Engineer: The target is a nucleotidyltransferase domain-containing protein from Pseudanabaena cinerea, and the site spans helices, strands and adjoining loops.

The target sequence is: MESKVLLQRIKEIVYEIEPTAQIFLYGSRARANARPDSDWDILILVDGVVNPSRRDRLRHQIYEIEWETGEVICSIIRSRQEWNTPRFQQTPFSKSIEKEAILL

The starting nanobody is: QVQLVETGGGLVQPGGSLRLSCTASGFTSNTSFMTWYRQAPGKQRELVAVIFVKTGNTNYTDSVRGRFTISRDNTKNMVYLQMNSLKPEDTAVYYCNVGSSSSWGQGTQVTVSS

Analyst: All structures and binding outcomes here are computed predictions, not assay measurements. Numbering is sequential along each chain, rather than by an antibody scheme, and every change is in the binder.

Engineer: What happens to binding with tyrosine in place of Ser32, asparagine in place of Ser100 and threonine in place of Ser102?

Analyst: It is predicted to weaken. In CDR1, Ser32 hydrogen-bonds to target Asn84, while CDR3's Ser100 and Ser102 rest against target Asn84 and Asp47. The variant cannot be placed reliably, so no single change takes the blame.

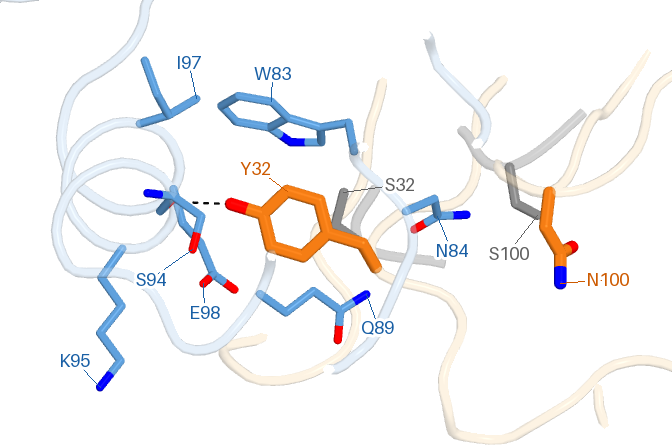
Tyr32 and Asn100 near target Asn84 and Gln89, with old side chains gray, new ones orange and target residues blue. Only one of the repeated predictions is pictured each time, with dashes for its possible hydrogen bonds; the text counts only contacts that most of the models share.

Engineer: Should valine in place of Thr31, with asparagine in place of Ser100, bind worse than the baseline?

Analyst: Yes, worse in the prediction. CDR1's Thr31 only grazes target Asn84 and Gln89, and Ser100 touches that same asparagine. The new arrangement is uncertain, leaving the loss unexplained.

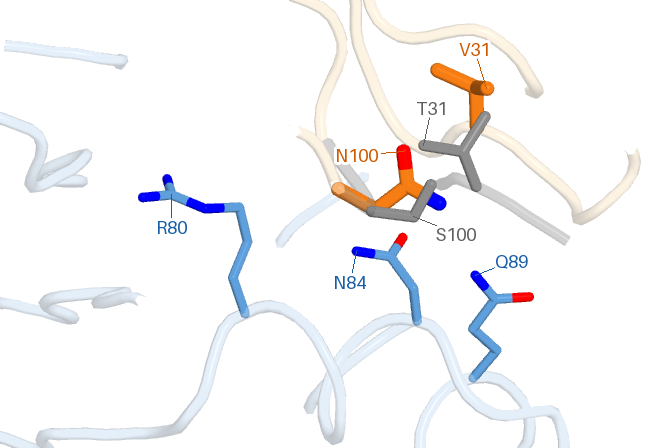
Val31 and Asn100 near target Arg80, Asn84 and Gln89.

Engineer: I need to at least match the baseline. Does tyrosine in place of both Ser32 and Val50, with histidine in place of Lys54, clear that bar?

Analyst: No, predicted binding falls short. In CDR2, Val50 contacts target Leu103 and Lys54 skims target Glu98. Two added rings may crowd the interface, but there is no dependable structure to show it.

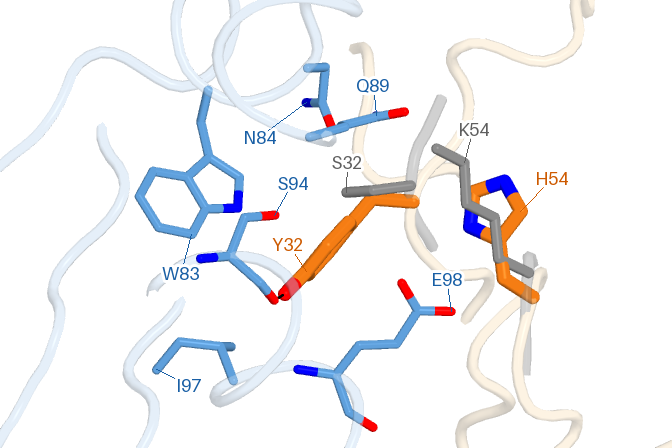
Tyr32 and His54 near target Asn84, Gln89 and Glu98.

Engineer: Tighter or looser with isoleucine in place of Val50 and leucine in place of Gly99?

Analyst: Looser, as modelled, with no clear binding geometry. The backbone of CDR3's Gly99 hydrogen-bonds to target Asn84, and a side chain might obstruct that approach.

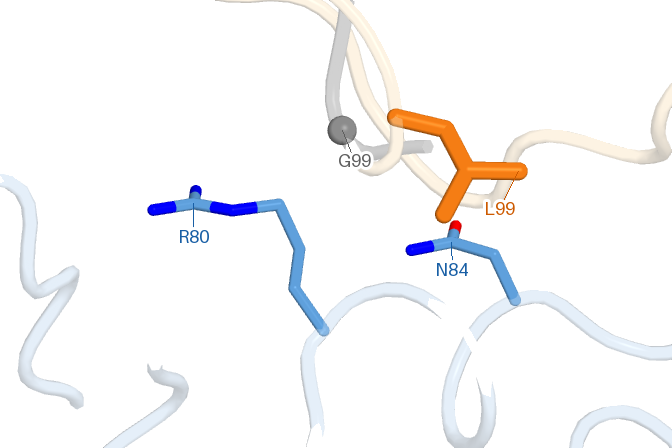
Leu99, laid onto the baseline's pose, near target Arg80 and Asn84.

Engineer: Would leucine in place of Phe33, with threonine in place of Ser102, outcompete the baseline?

Analyst: Plausibly not; they are predicted to be evenly matched, so the starting design stays. CDR1's Phe33 lies against target Gln22, Phe24 and Leu45, whereas Leu33 bonds through its backbone to target Asn84. Position 102 switches from target Asp47 to Gln81.

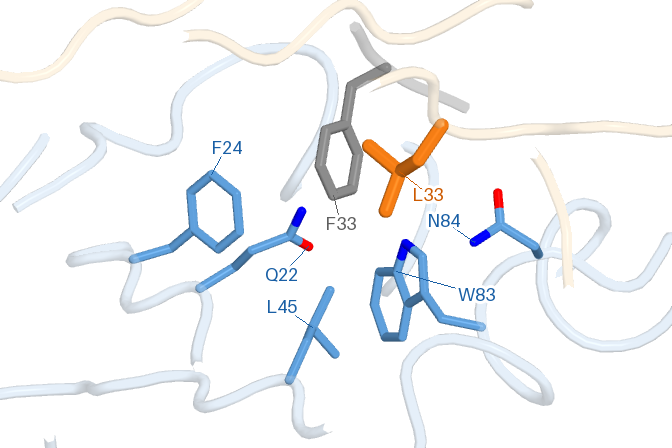
Leu33 near target Gln22, Phe24, Leu45 and Asn84.

Engineer: What happens with serine in place of Asn30, leucine in place of Phe33 and arginine in place of Lys54?

Analyst: Predicted binding improves, making this the baseline. Where lysine hardly reached, Arg54 forms a salt bridge with target Glu98 and a hydrogen bond to the backbone of target Gln89, a double role suiting its broad guanidinium group. Leu33 again bonds to target Asn84, while Ser30 gives up asparagine's hydrogen bonds. The credit belongs to the set.

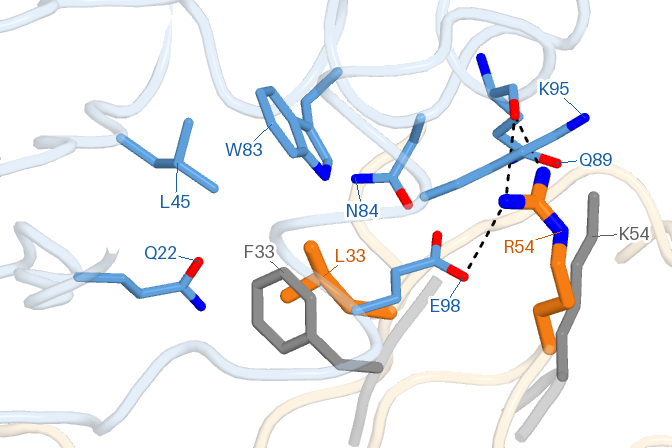
Leu33 and Arg54 near target Asn84, Gln89 and Glu98.

Engineer: Should glutamate in place of Phe52, with tyrosine in place of Asn59, bind worse?

Analyst: Yes, far worse by prediction. CDR2's Phe52 nestles against target Phe24, Ile97 and Glu98, and Asn59 bonds to the backbone of target Leu103. No trustworthy pose emerges, but a carboxylate probably suits neither the hydrophobic patch nor its acidic neighbor.

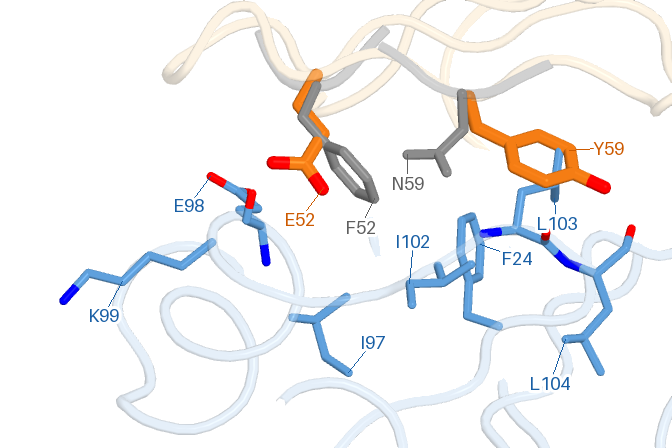
Glu52 and Tyr59, laid onto the baseline's pose, near target Phe24, Glu98 and Leu103.

Engineer: Is asparagine in place of Gly56 at least as good as the baseline?

Analyst: Yes, its predicted binding is better, and it carries forward. Neither residue holds a steady target contact, but its CDR2 neighbors gain some: Thr55 meets target Lys99, and Asn57 bonds to the backbone of target Ala101. The benefit may come through loop shape.

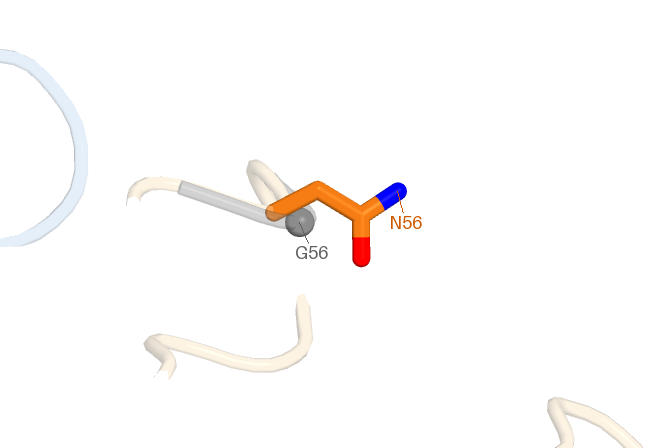
Asparagine in place of Gly56, with no target residue close enough to draw.

Engineer: Tighter or looser with isoleucine in place of both Thr35 and Phe52?

Analyst: Much looser, as computed, with the placement unresolved. Isoleucine cannot reproduce the hydrogen bond from CDR1's Thr35 to target Gln22, and it may cover target Phe24 and Ile97 less well than a flat ring.

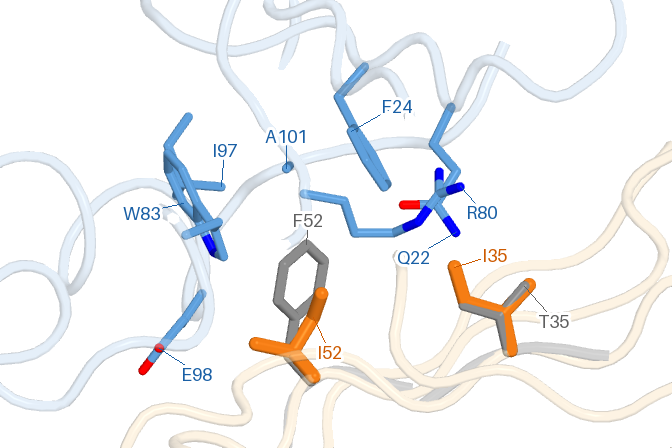
Ile35 and Ile52, laid onto the baseline's pose, near target Gln22, Phe24 and Ile97.

Engineer: Would glycine in place of Ser32, with tryptophan in place of Phe52, outcompete the baseline?

Analyst: No, it is expected to lose. Gly32 drops serine's hydrogen bonds to target Asn84. Trp52 keeps most of the ring's contacts but loses target Ala101, and the binder's Thr55 lets go of target Glu98 and Lys99. Either change could be responsible.

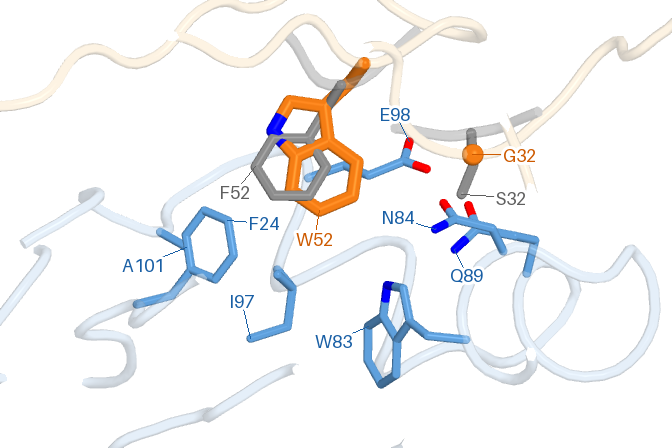
Gly32 and Trp52 near target Phe24, Asn84 and Ile97.

Engineer: What happens if we return to phenylalanine in place of Leu33?

Analyst: Modelled binding gets weaker. The ring regains target Gln22, Phe24 and Leu45, but the backbone bond to target Asn84 goes, as do bonds from Thr35 to target Gln22 and from framework Tyr37 to target Thr20. The smaller leucine seems to let these polar partners meet.

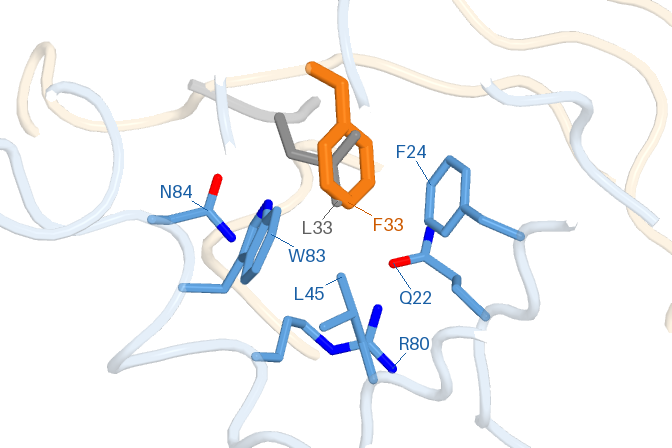
Phe33 near target Gln22, Phe24, Leu45 and Asn84.

Engineer: Should valine in place of Thr31, methionine in place of Leu33 and lysine in place of Arg54 bind worse?

Analyst: Yes, the prediction is far worse. Leu33's bond to target Asn84 and Arg54's link between target Gln89 and Glu98 are both at stake. Lysine keeps the charge but may not span both partners, though the variant's contacts are uncertain.

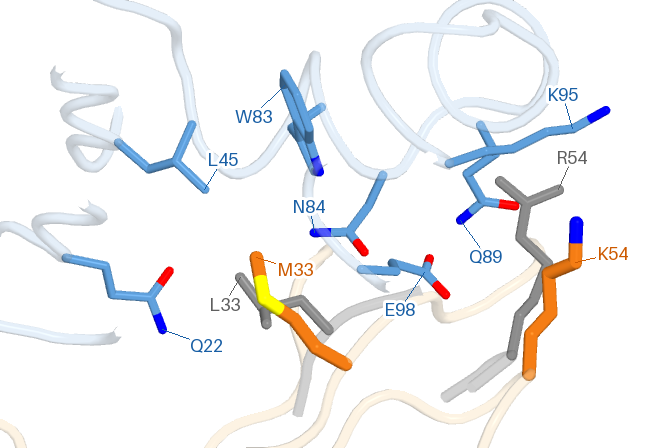
Met33 and Lys54 near target Asn84, Gln89 and Glu98.

Engineer: Does tyrosine in place of Ser30, with phenylalanine in place of Arg54, at least match the baseline?

Analyst: No, predicted binding falls far short. Both original residues hydrogen-bond to target Gln89. No reliable structure results, but phenylalanine cannot form a salt bridge with target Glu98, which plausibly contributes.

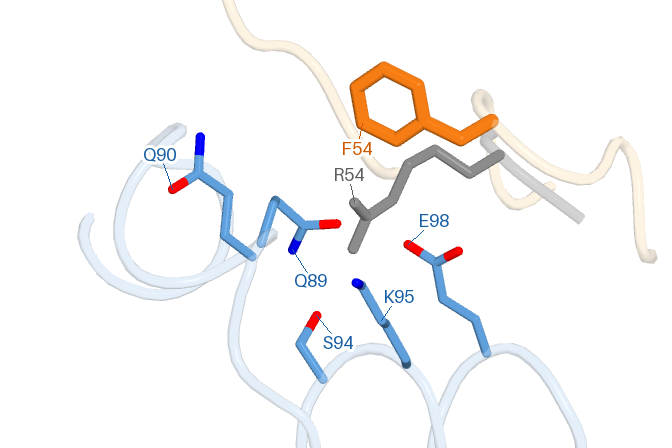
Phe54 near target Gln89, Lys95 and Glu98.

Engineer: Tighter or looser with tyrosine in place of Ser32 and asparagine in place of Ser100?

Analyst: Tighter, as predicted, and both join the baseline. Tyr32 loses serine's side-chain bond but keeps the backbone bond to target Asn84, lying against it and target Gln89. Asn100 reaches target Gln81, which serine only brushed. Both changes appeared in losing variants earlier, so context appears to matter.

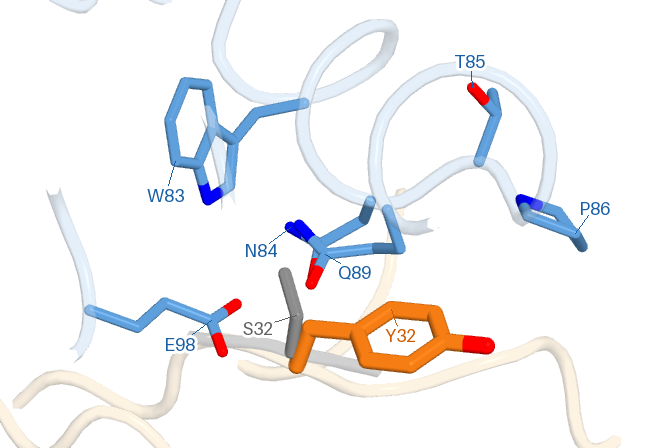
Tyr32 near target Asn84, Pro86 and Gln89.

Engineer: Would glutamate in place of Leu33, with valine in place of Thr35, outcompete the baseline?

Analyst: No, it is predicted to lose heavily. Glu33 gains a hydrogen bond to target Gln22, but binder positions 35 and 37 lose theirs, and Phe52 slips off target Ile97. Burying a charge while removing threonine's hydroxyl may cost more than the new bond repays.

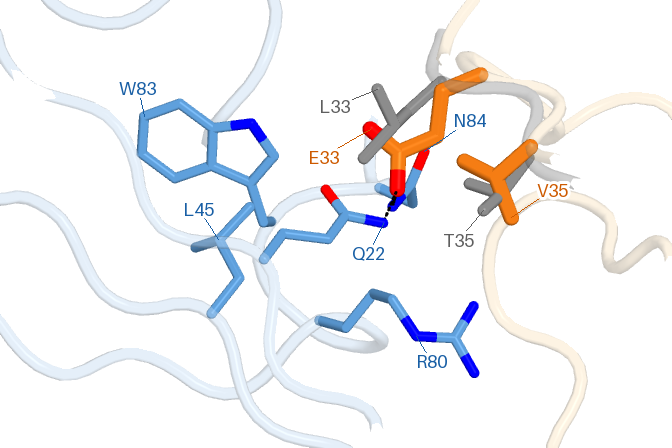
Glu33 and Val35 near target Gln22, Arg80 and Asn84.

Engineer: What happens with glutamine in place of Thr58 and threonine in place of Ser102?

Analyst: Computed binding improves, and both are kept. Thr102 settles against target Gln81, which serine scarcely met, perhaps helped by its extra methyl. Position 58 has no steady contact either way, yet in its loop Phe52 gains target Ala101 and Thr55 gains target Lys99. The two changes' effects cannot be separated.

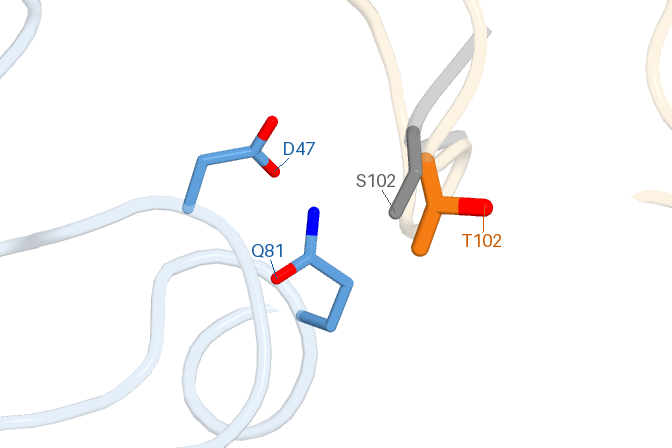
Thr102 near target Asp47 and Gln81.

Engineer: Should serine in place of Thr28 bind worse?

Analyst: No, about the same by prediction, so the baseline stays. This CDR1 position makes no lasting target contact with either side chain.

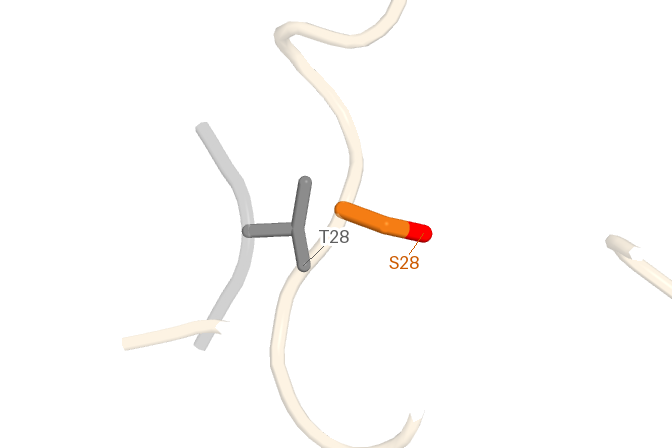
Serine in place of Thr28, with no target residue close enough to draw.

Engineer: Do methionine in place of Arg54, phenylalanine in place of Asn57 and arginine in place of Gly99 clear the baseline's bar?

Analyst: No, expected binding falls far below it. The changes remove the side chains behind Arg54's salt bridge and Asn57's bonds to the target backbone at Glu98 and Ala101, and add bulk beside target Asn84. Any could matter, and the resulting pose is unclear.

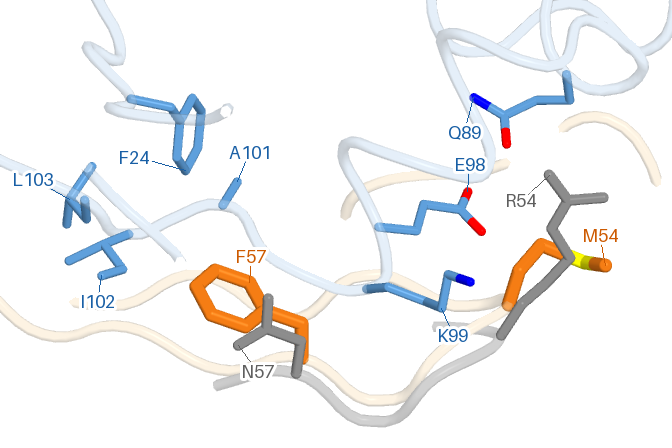
Met54 and Phe57, laid onto the baseline's pose, near target Gln89, Glu98 and Ala101.

Engineer: Which design is best overall?

Analyst: The one carrying Ser30, Tyr32, Leu33, Arg54, Asn56, Gln58, Asn100 and Thr102. It is predicted to bind far better than the start, with a confidently modelled interface.

Its sequence is: QVQLVETGGGLVQPGGSLRLSCTASGFTSSTYLMTWYRQAPGKQRELVAVIFVRTNNQNYTDSVRGRFTISRDNTKNMVYLQMNSLKPEDTAVYYCNVGNSTSWGQGTQVTVSS

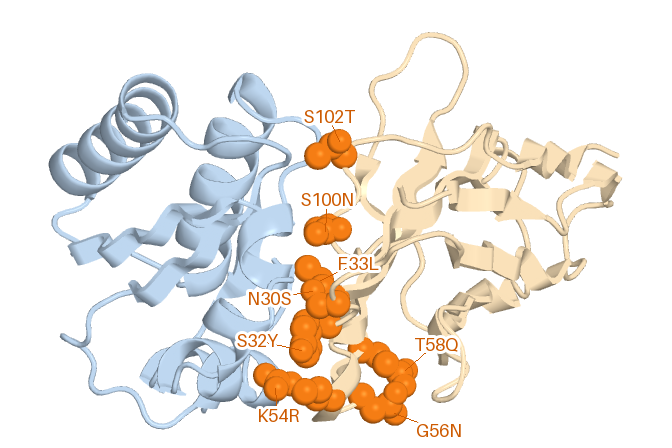
The final complex, with the target pale blue, the binder pale orange and the changed side chains as orange spheres.

Engineer: What does this target want from a binder?

Analyst: In CDR2, the predictions favor phenylalanine at 52 against target Phe24, Trp83 and Ile97, arginine at 54 linking target Gln89 and Glu98, and small polar residues at 55, 57 and 59 bonding to the target backbone. Asparagine at 56 helps, apparently indirectly.

Elsewhere they favor leucine over phenylalanine at 33, hydroxyls at 35 and 37 for target Gln22, and backbone bonds from Tyr32, Leu33 and Gly99 to target Asn84. Modest polar side chains at 100 and 102 meet target Gln81.

They disfavor variants that put acids at 33 or 52, replace Arg54, remove Thr35's hydroxyl or enlarge Gly99, though each of those warnings rests on changes made in combination.